# Side-chain changes in a minibinder against a phospholipase/carboxylesterase/thioesterase domain

The target was a phospholipase/carboxylesterase/thioesterase domain-containing protein from Eurotiomycetidae.

Target sequence: MALNMEAENRTFPDLHIVEPQAPHTHTAIFLHGRGSNGPEFTEDLFSSKTSGGQDLPSLFPSWRWVFPSSGSRWNATFMEHQSAWFDIASLADTNRRQDLQIQGLKESSQYVLGVIEREIELLGGRSDNIIFGGLSQGMATALWTLLCSPGRVKGRIGAFVGCCGWIPFTLHIDQAIQLYRSKYASELGTSMCLIMPAFLLGTTGCPPFDSKPEEVKAVLSTPVLLLHGTDDAVVDISLGQQACQLLKEMGMDVKFYEYSGAENEGHWIKEPDGFDQIAAFLESKTS

Starting binder: MTKKEKEIAVPINQDFMEAVIARNEKFQADPESGYTKDDKANEVIFVDWLLGAWSAYIEYLRQ

This is the structural model for those sequences.
Amino acid sequence: MALNMEAENRTFPDLHIVEPQAPHTHTAIFLHGRGSNGPEFTEDLFSSKTSGGQDLPSLFPSWRWVFPSSGSRWNATFMEHQSAWFDIASLADTNRRQDLQIQGLKESSQYVLGVIEREIELLGGRSDNIIFGGLSQGMATALWTLLCSPGRVKGRIGAFVGCCGWIPFTLHIDQAIQLYRSKYASELGTSMCLIMPAFLLGTTGCPPFDSKPEEVKAVLSTPVLLLHGTDDAVVDISLGQQACQLLKEMGMDVKFYEYSGAENEGHWIKEPDGFDQIAAFLESKTS
Amino acid sequence: MTKKEKEIAVPINQDFMEAVIARNEKFQADPESGYTKDDKANEVIFVDWLLGAWSAYIEYLRQ
């Protein structure tokens, strides 16, 4: 029996899990946006179809689908409880009040890394059979988690899918990468071995002393699909474009798919086109 | 990390810390930034967090 969680704003609800319909081969872990939760995001994603009329679980019957929930958290800027991975003061300017973002990113990235590690274990250690991603603030949390994962995740993730989101602390990360490249003329992928330990230490509270350059390079070899509505009225597409550019500068293989006319004022995945792209991408990276 | 890799990494991370300080000083001094007094104060808090994290990492590298 669960304790009264109102007094423990930093605990996470139970995972929402959709078990595979056939023998388990892959696990997908997807993070919802602010104001949602795992069960709602599961229903929203699975209600959409490709041009061929299929939903994601029908296309991937051997996949276990894991939808973590952020839980309800007090937001000091808006003076209310919100379903959120971390506090953010402005979607129009994600650099505003970055100090408020640190604790939530720390708690959420530690939690989600634990979920990833458990699912890798269930897959016999095959990190390349994990699919990871999220939407909006869930994409921001998922990307941050992926970038801070070397040392705990020992190989590449099978694929990453991000929708309508951004990367936290983009300007500072970009500054670090540019400084490193200008002074040391090193391979793009190795910059993460030299600069991300400080962000990981500051975010998770754990030093990444066991991470190795090959582990960083492996994680950075994760293929990425980002999707974003050109008419997104909630998260401007320029933020998704900045995320795409930063990941490419790190040496990652990133596809960026733009569309218009999605529901929720452009702040969702276009059906069927976006789901066609997701399905094709996932089939190509997991077969 | 090997001892040699750590020795190479120390000056790189020191340069990054100096760059973060310099960027914040420029941001604080810019009257045309368009940011409020509160935004500038909050950037100091964020920079202090970064410098703390970087100092801890450099300490590890020097072991």

Every structure and binding outcome here came from computation, not experiment.

## The binder's two helices

Introduced into the binder, p.Ile12Phe lowered the predicted affinity. Neither version of helix 1 gave a reliably modelled complex, so contacts could not explain the drop. The starting binder remained the working design.

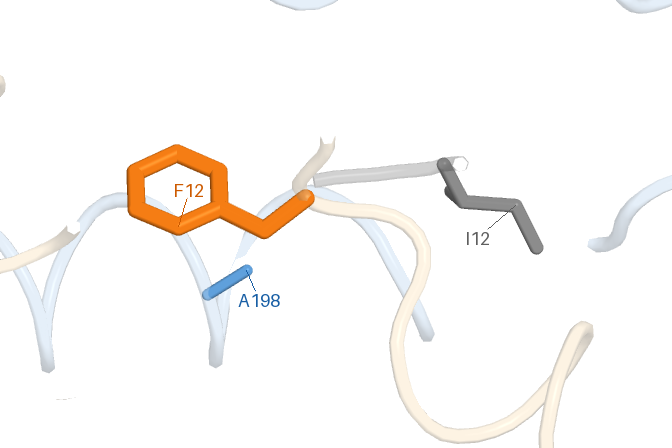
Binder change p.Ile12Phe near target Ala198, with the old binder laid onto the new pose (old side chain gray, new orange, target blue). These views use one predicted model apiece and draw its polar contacts as dashes; some don't hold up in repeat predictions, and the text doesn't count them.

When p.Phe16Leu + p.Tyr57Asn was modelled, it came out behind the working design. Each helix lost an aromatic ring, perhaps leaving less surface to bury, but neither design could be placed on the target with certainty.

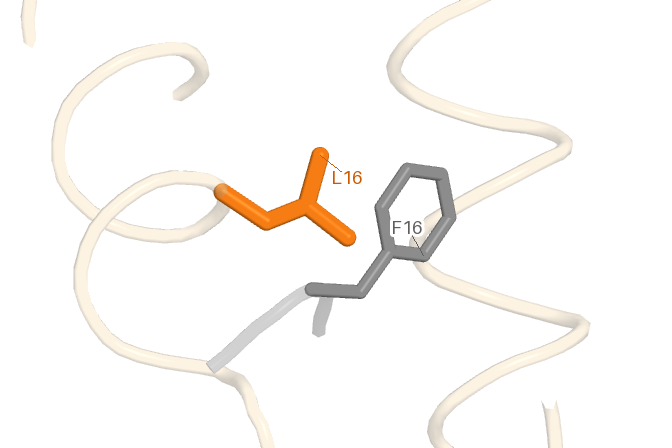
Binder change p.Phe16Leu, with the old binder laid onto the new pose and no target residue close enough to draw.

In helix 2, p.Asn42Tyr + p.Phe46Leu weakened predicted binding and was dropped. A small amide became a ring while a nearby ring became aliphatic. Without a trustworthy complex, the cause stayed unclear.

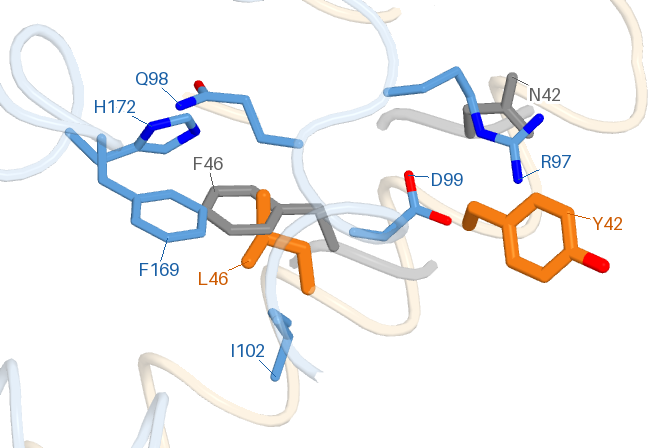
Binder changes p.Asn42Tyr + p.Phe46Leu with target Arg97, Gln98, Asp99, Ile102, Phe169 and His172.

In the p.Ile12Met variant, predicted recognition of the target was far better, and it became the working design. The binder now took a well-defined position, with Met12 against target Tyr180, Tyr184 and Leu194 and its backbone hydrogen-bonded to Tyr184. Flexible, unbranched methionine may have fitted this hydrophobic patch more easily than isoleucine or phenylalanine in this background.

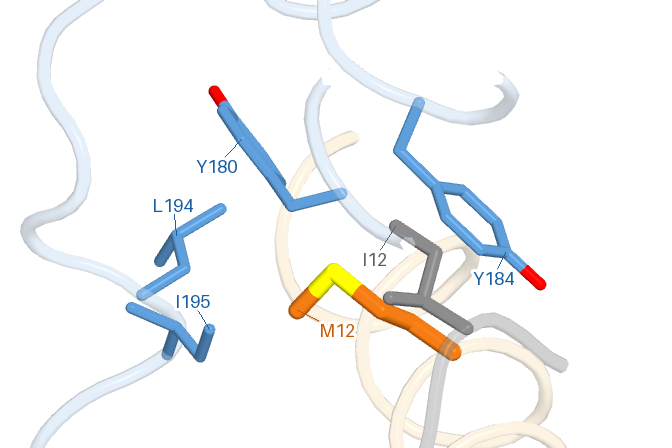
Binder change p.Ile12Met with target Tyr180, Tyr184, Leu194 and Ile195.

## Charged positions and their aromatic neighbours

The p.Asp15Leu variant's computed binding fell far short of the working design's. On helix 1, Asp15 had formed a salt bridge with target Lys183 and both touched and hydrogen-bonded to Tyr184. Leucine could supply neither polar interaction, probably explaining why no reliable complex emerged.

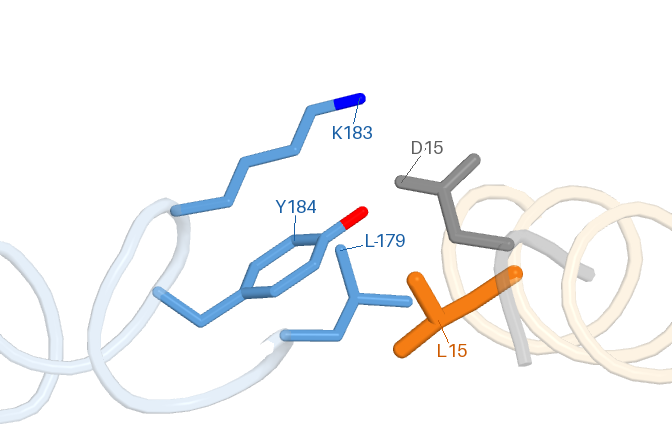
Binder change p.Asp15Leu, laid onto the earlier pose, with target Leu179, Lys183 and Tyr184.

Introduced into helix 2, p.Asp39Glu improved the predicted affinity and was kept. Glu39 preserved aspartate's salt bridge to target Arg96 and also lay against Arg96 and Arg97, plausibly through the reach of its extra methylene. Elsewhere, binder Glu43 gained a hydrogen bond to target Gln98, and binder Leu50 met target Phe199.

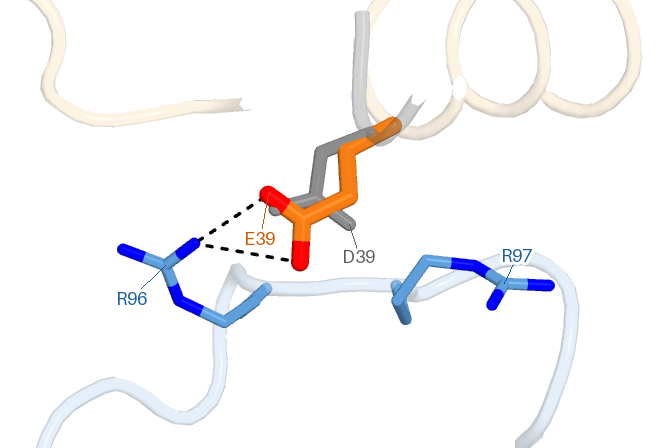
Binder change p.Asp39Glu with target Arg96 and Arg97.

When p.Met1Asp + p.Glu43Gln was modelled, it finished far behind the working design, with no dependable placement. Binder Met1 had touched target Leu194 and Pro213, nonpolar neighbours ill suited to aspartate. Binder Glu43 had hydrogen-bonded to target Gln98, which glutamine could in principle still do, though without the charge. This step did not separate the two effects.

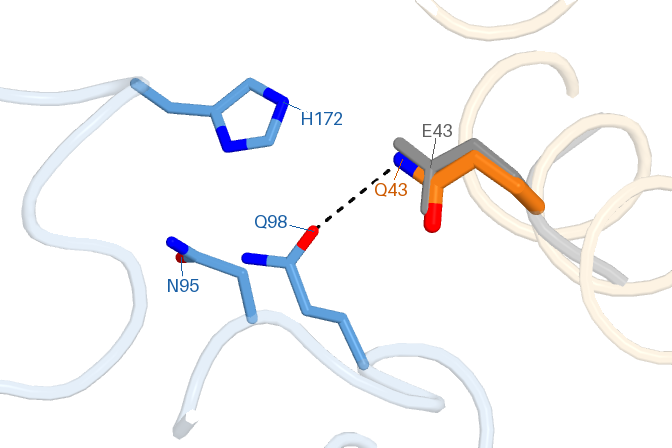
Binder change p.Glu43Gln with target Asn95, Gln98 and His172.

On helix 1, p.Arg23Thr greatly weakened predicted binding and left the complex uncertain. Arg23 had rested against target His172 and Gln175. Threonine was probably too short to reach them, and its β-branching is generally unfavorable in helices.

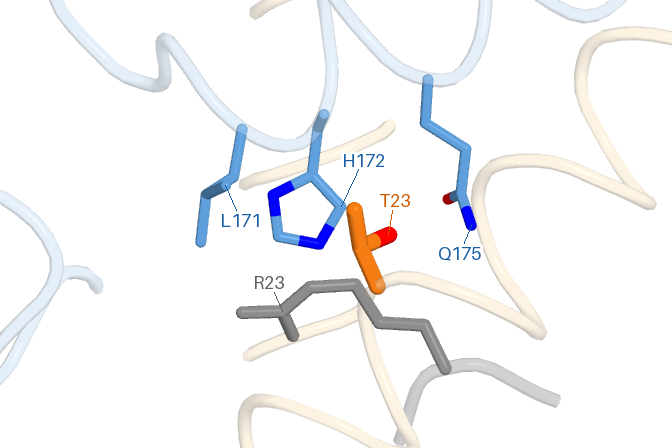
Binder change p.Arg23Thr, laid onto the earlier pose, with target Leu171, His172 and Gln175.

In the p.Phe16Trp + p.Glu39Ala variant, modelled recognition was far poorer, with no clear binding position. Binder Phe16 had nestled among target Ala176, Leu179, Tyr180 and Ile195, where tryptophan may have been too bulky. Alanine at binder position 39 removed the carboxylate that paired with target Arg96. Either change could have been responsible.

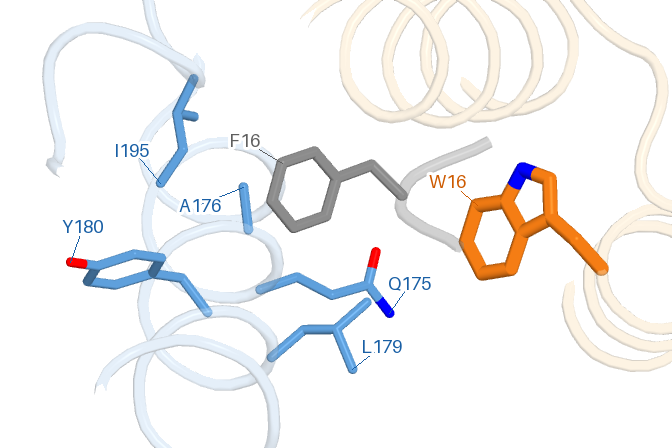
Binder change p.Phe16Trp, laid onto the earlier pose, with target Gln175, Ala176, Leu179, Tyr180 and Ile195.

The p.Arg23Asn variant's predicted binding greatly underperformed the working design's, and its placement was unreliable. Like threonine, asparagine was polar but short, suggesting that contact with target His172 and Gln175 depended on arginine's length, charge or preference for helices.

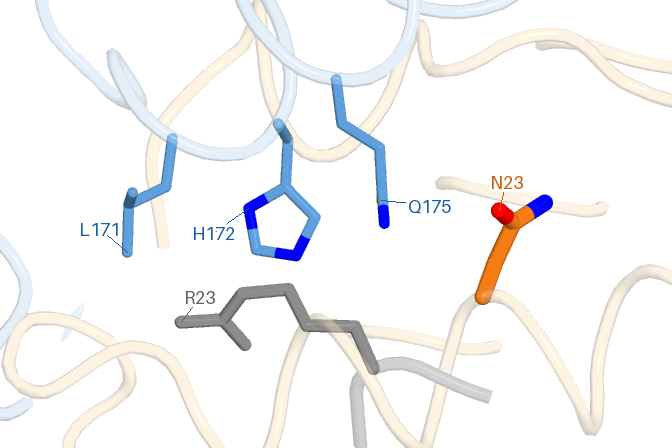
Binder change p.Arg23Asn, laid onto the earlier pose, with target Leu171, His172 and Gln175.

Placed in helix 2, p.Tyr57Lys severely compromised the computed affinity and gave no convincing complex. Tyr57 had covered target Ala198, Leu201 and Phe209, a nonpolar surface that presumably suited a broad ring better than a flexible, charged chain. Tyrosine stayed.

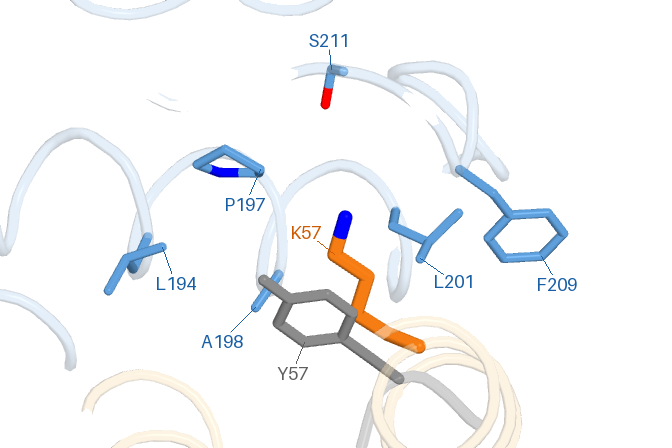
Binder change p.Tyr57Lys with target Pro197, Ala198, Leu201 and Phe209.

## Around target Arg96 and Arg97

When p.Gly34Asp + p.Asn42His was modelled, it came out ahead of the working design, and both changes were carried forward. In the binder's loop, Gly34's backbone hydrogen bond to target Arg96 gave way to a salt bridge from Asp34. Binder His42 kept asparagine's contacts with target Arg97 and Asp99 and added a hydrogen bond to Arg97, while binder Trp49 reached target Gly202. Better pairing with the arginines seemed a likely reason, although neither change was tried alone.

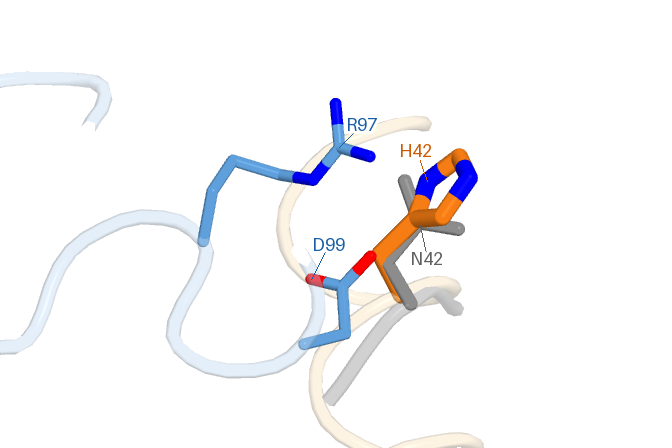
Binder change p.Asn42His with target Arg97 and Asp99.

## The hydrophobic face and its rim

Together, p.Phe16Glu + p.Phe46Trp sharply weakened predicted binding, leaving no reliable arrangement. Glutamate put a charge where binder Phe16 had met target Ala176, Leu179, Tyr180 and Ile195. Binder Phe46 had sat among target Gln98, Asp99, Ile102, Phe169 and His172, a site tryptophan may have overfilled. Both phenylalanines were retained.

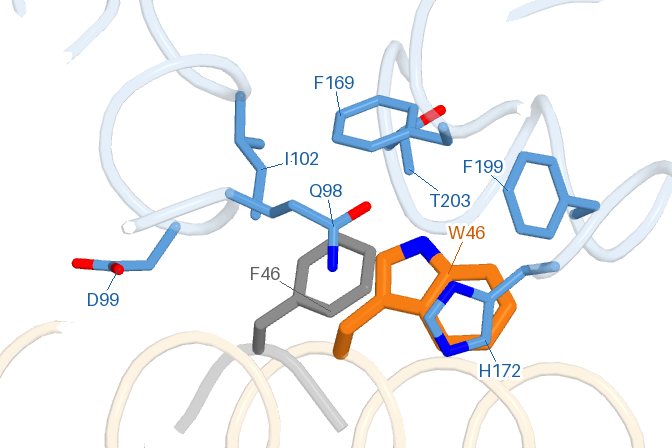
Binder change p.Phe46Trp, laid onto the earlier pose, with target Gln98, Asp99, Ile102, Phe169, His172 and Phe199.

In the p.Met12Phe + p.Trp54Leu variant, predicted recognition improved, and the pair joined the working design. Binder Phe12 kept methionine's contacts with target Tyr180, Tyr184 and Leu194, lost one with Leu188, and added Ala176, Leu179 and Ile195, with a backbone hydrogen bond to Tyr184. On helix 2, Leu54 still touched target Ala198 but lacked tryptophan's contact with Phe199.

Other contacts shifted too. Binder Phe16 traded target Ile195 for Gln175, and binder Ile45 met target Asp99. Binder Asp15 and Ala19 stopped packing against target Tyr184 and Gln175, respectively.

The ring at position 12 may have filled the patch more completely. Yet Phe12 had fared worse than isoleucine in the first step, so either its value depended on the surrounding sequence or Leu54 supplied the gain.

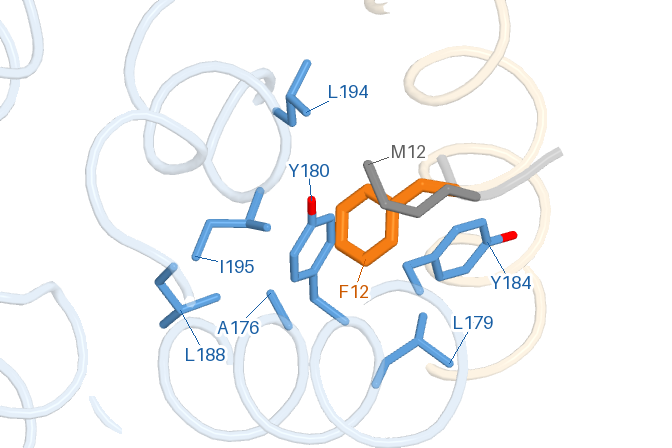
Binder change p.Met12Phe with target Ala176, Leu179, Tyr180, Tyr184, Leu188, Leu194 and Ile195.

The p.Pro11Phe + p.Tyr35Trp variant's predicted binding roughly paralleled the working design's, so it was not adopted. Binder position 11 kept its backbone hydrogen bond to target Tyr184. In the binder's loop, Trp35 preserved tyrosine's hydrogen bond to target Asp93 and contact with Arg96, and added Asn95. Gains elsewhere, such as binder Glu5 against target Leu194, may have been offset by losses, including binder Phe16 against target Leu179.

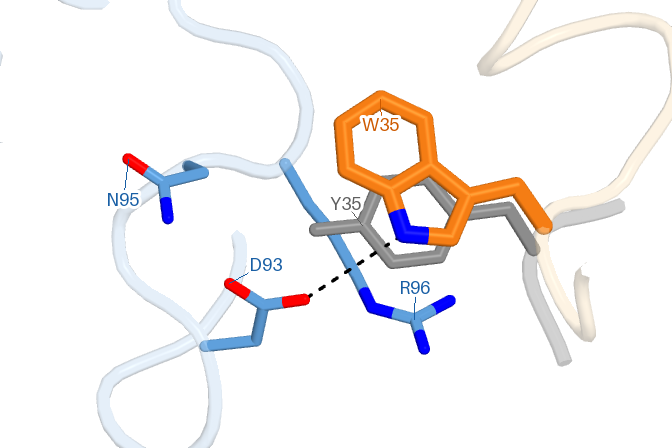
Binder change p.Tyr35Trp with target Asp93, Asn95 and Arg96.

## The whole interface

The best design carried p.Ile12Phe + p.Gly34Asp + p.Asp39Glu + p.Asn42His + p.Trp54Leu. It was predicted to bind far better than the start, through a confidently modelled interface.

Final binder: MTKKEKEIAVPFNQDFMEAVIARNEKFQADPESDYTKDEKAHEVIFVDWLLGALSAYIEYLRQ

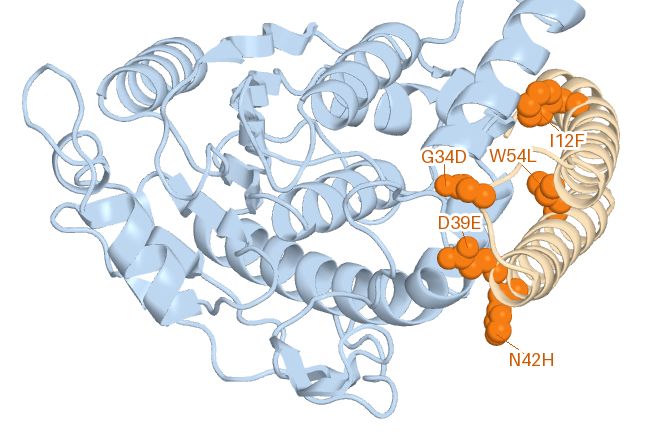
The final complex, with the target pale blue, the binder pale orange and side chains differing from the start as orange spheres.

The predictions favored a hydrophobic face spanning both binder helices. Methionine or, in the later background, phenylalanine at position 12 covered the patch around target Tyr180. Binder Phe16 lay beside it, Phe46 sat near target Ile102 and Phe169, and binder Tyr57 met target Phe209. The evidence for positions 16 and 46 came only from paired changes.

Around that face, the models favored matched polar groups on the binder: Asp15 for target Lys183, acids at 34 and 39 for target Arg96, histidine at 42 for target Arg97, and a long arginine at 23. They argued against shortening Arg23, making Asp15 nonpolar, or putting charges against the hydrophobic patches. Variants with smaller or larger replacements for binder Phe16 and Phe46 also fared worse, while extra aromatic bulk at 11 and 35 brought no predicted benefit.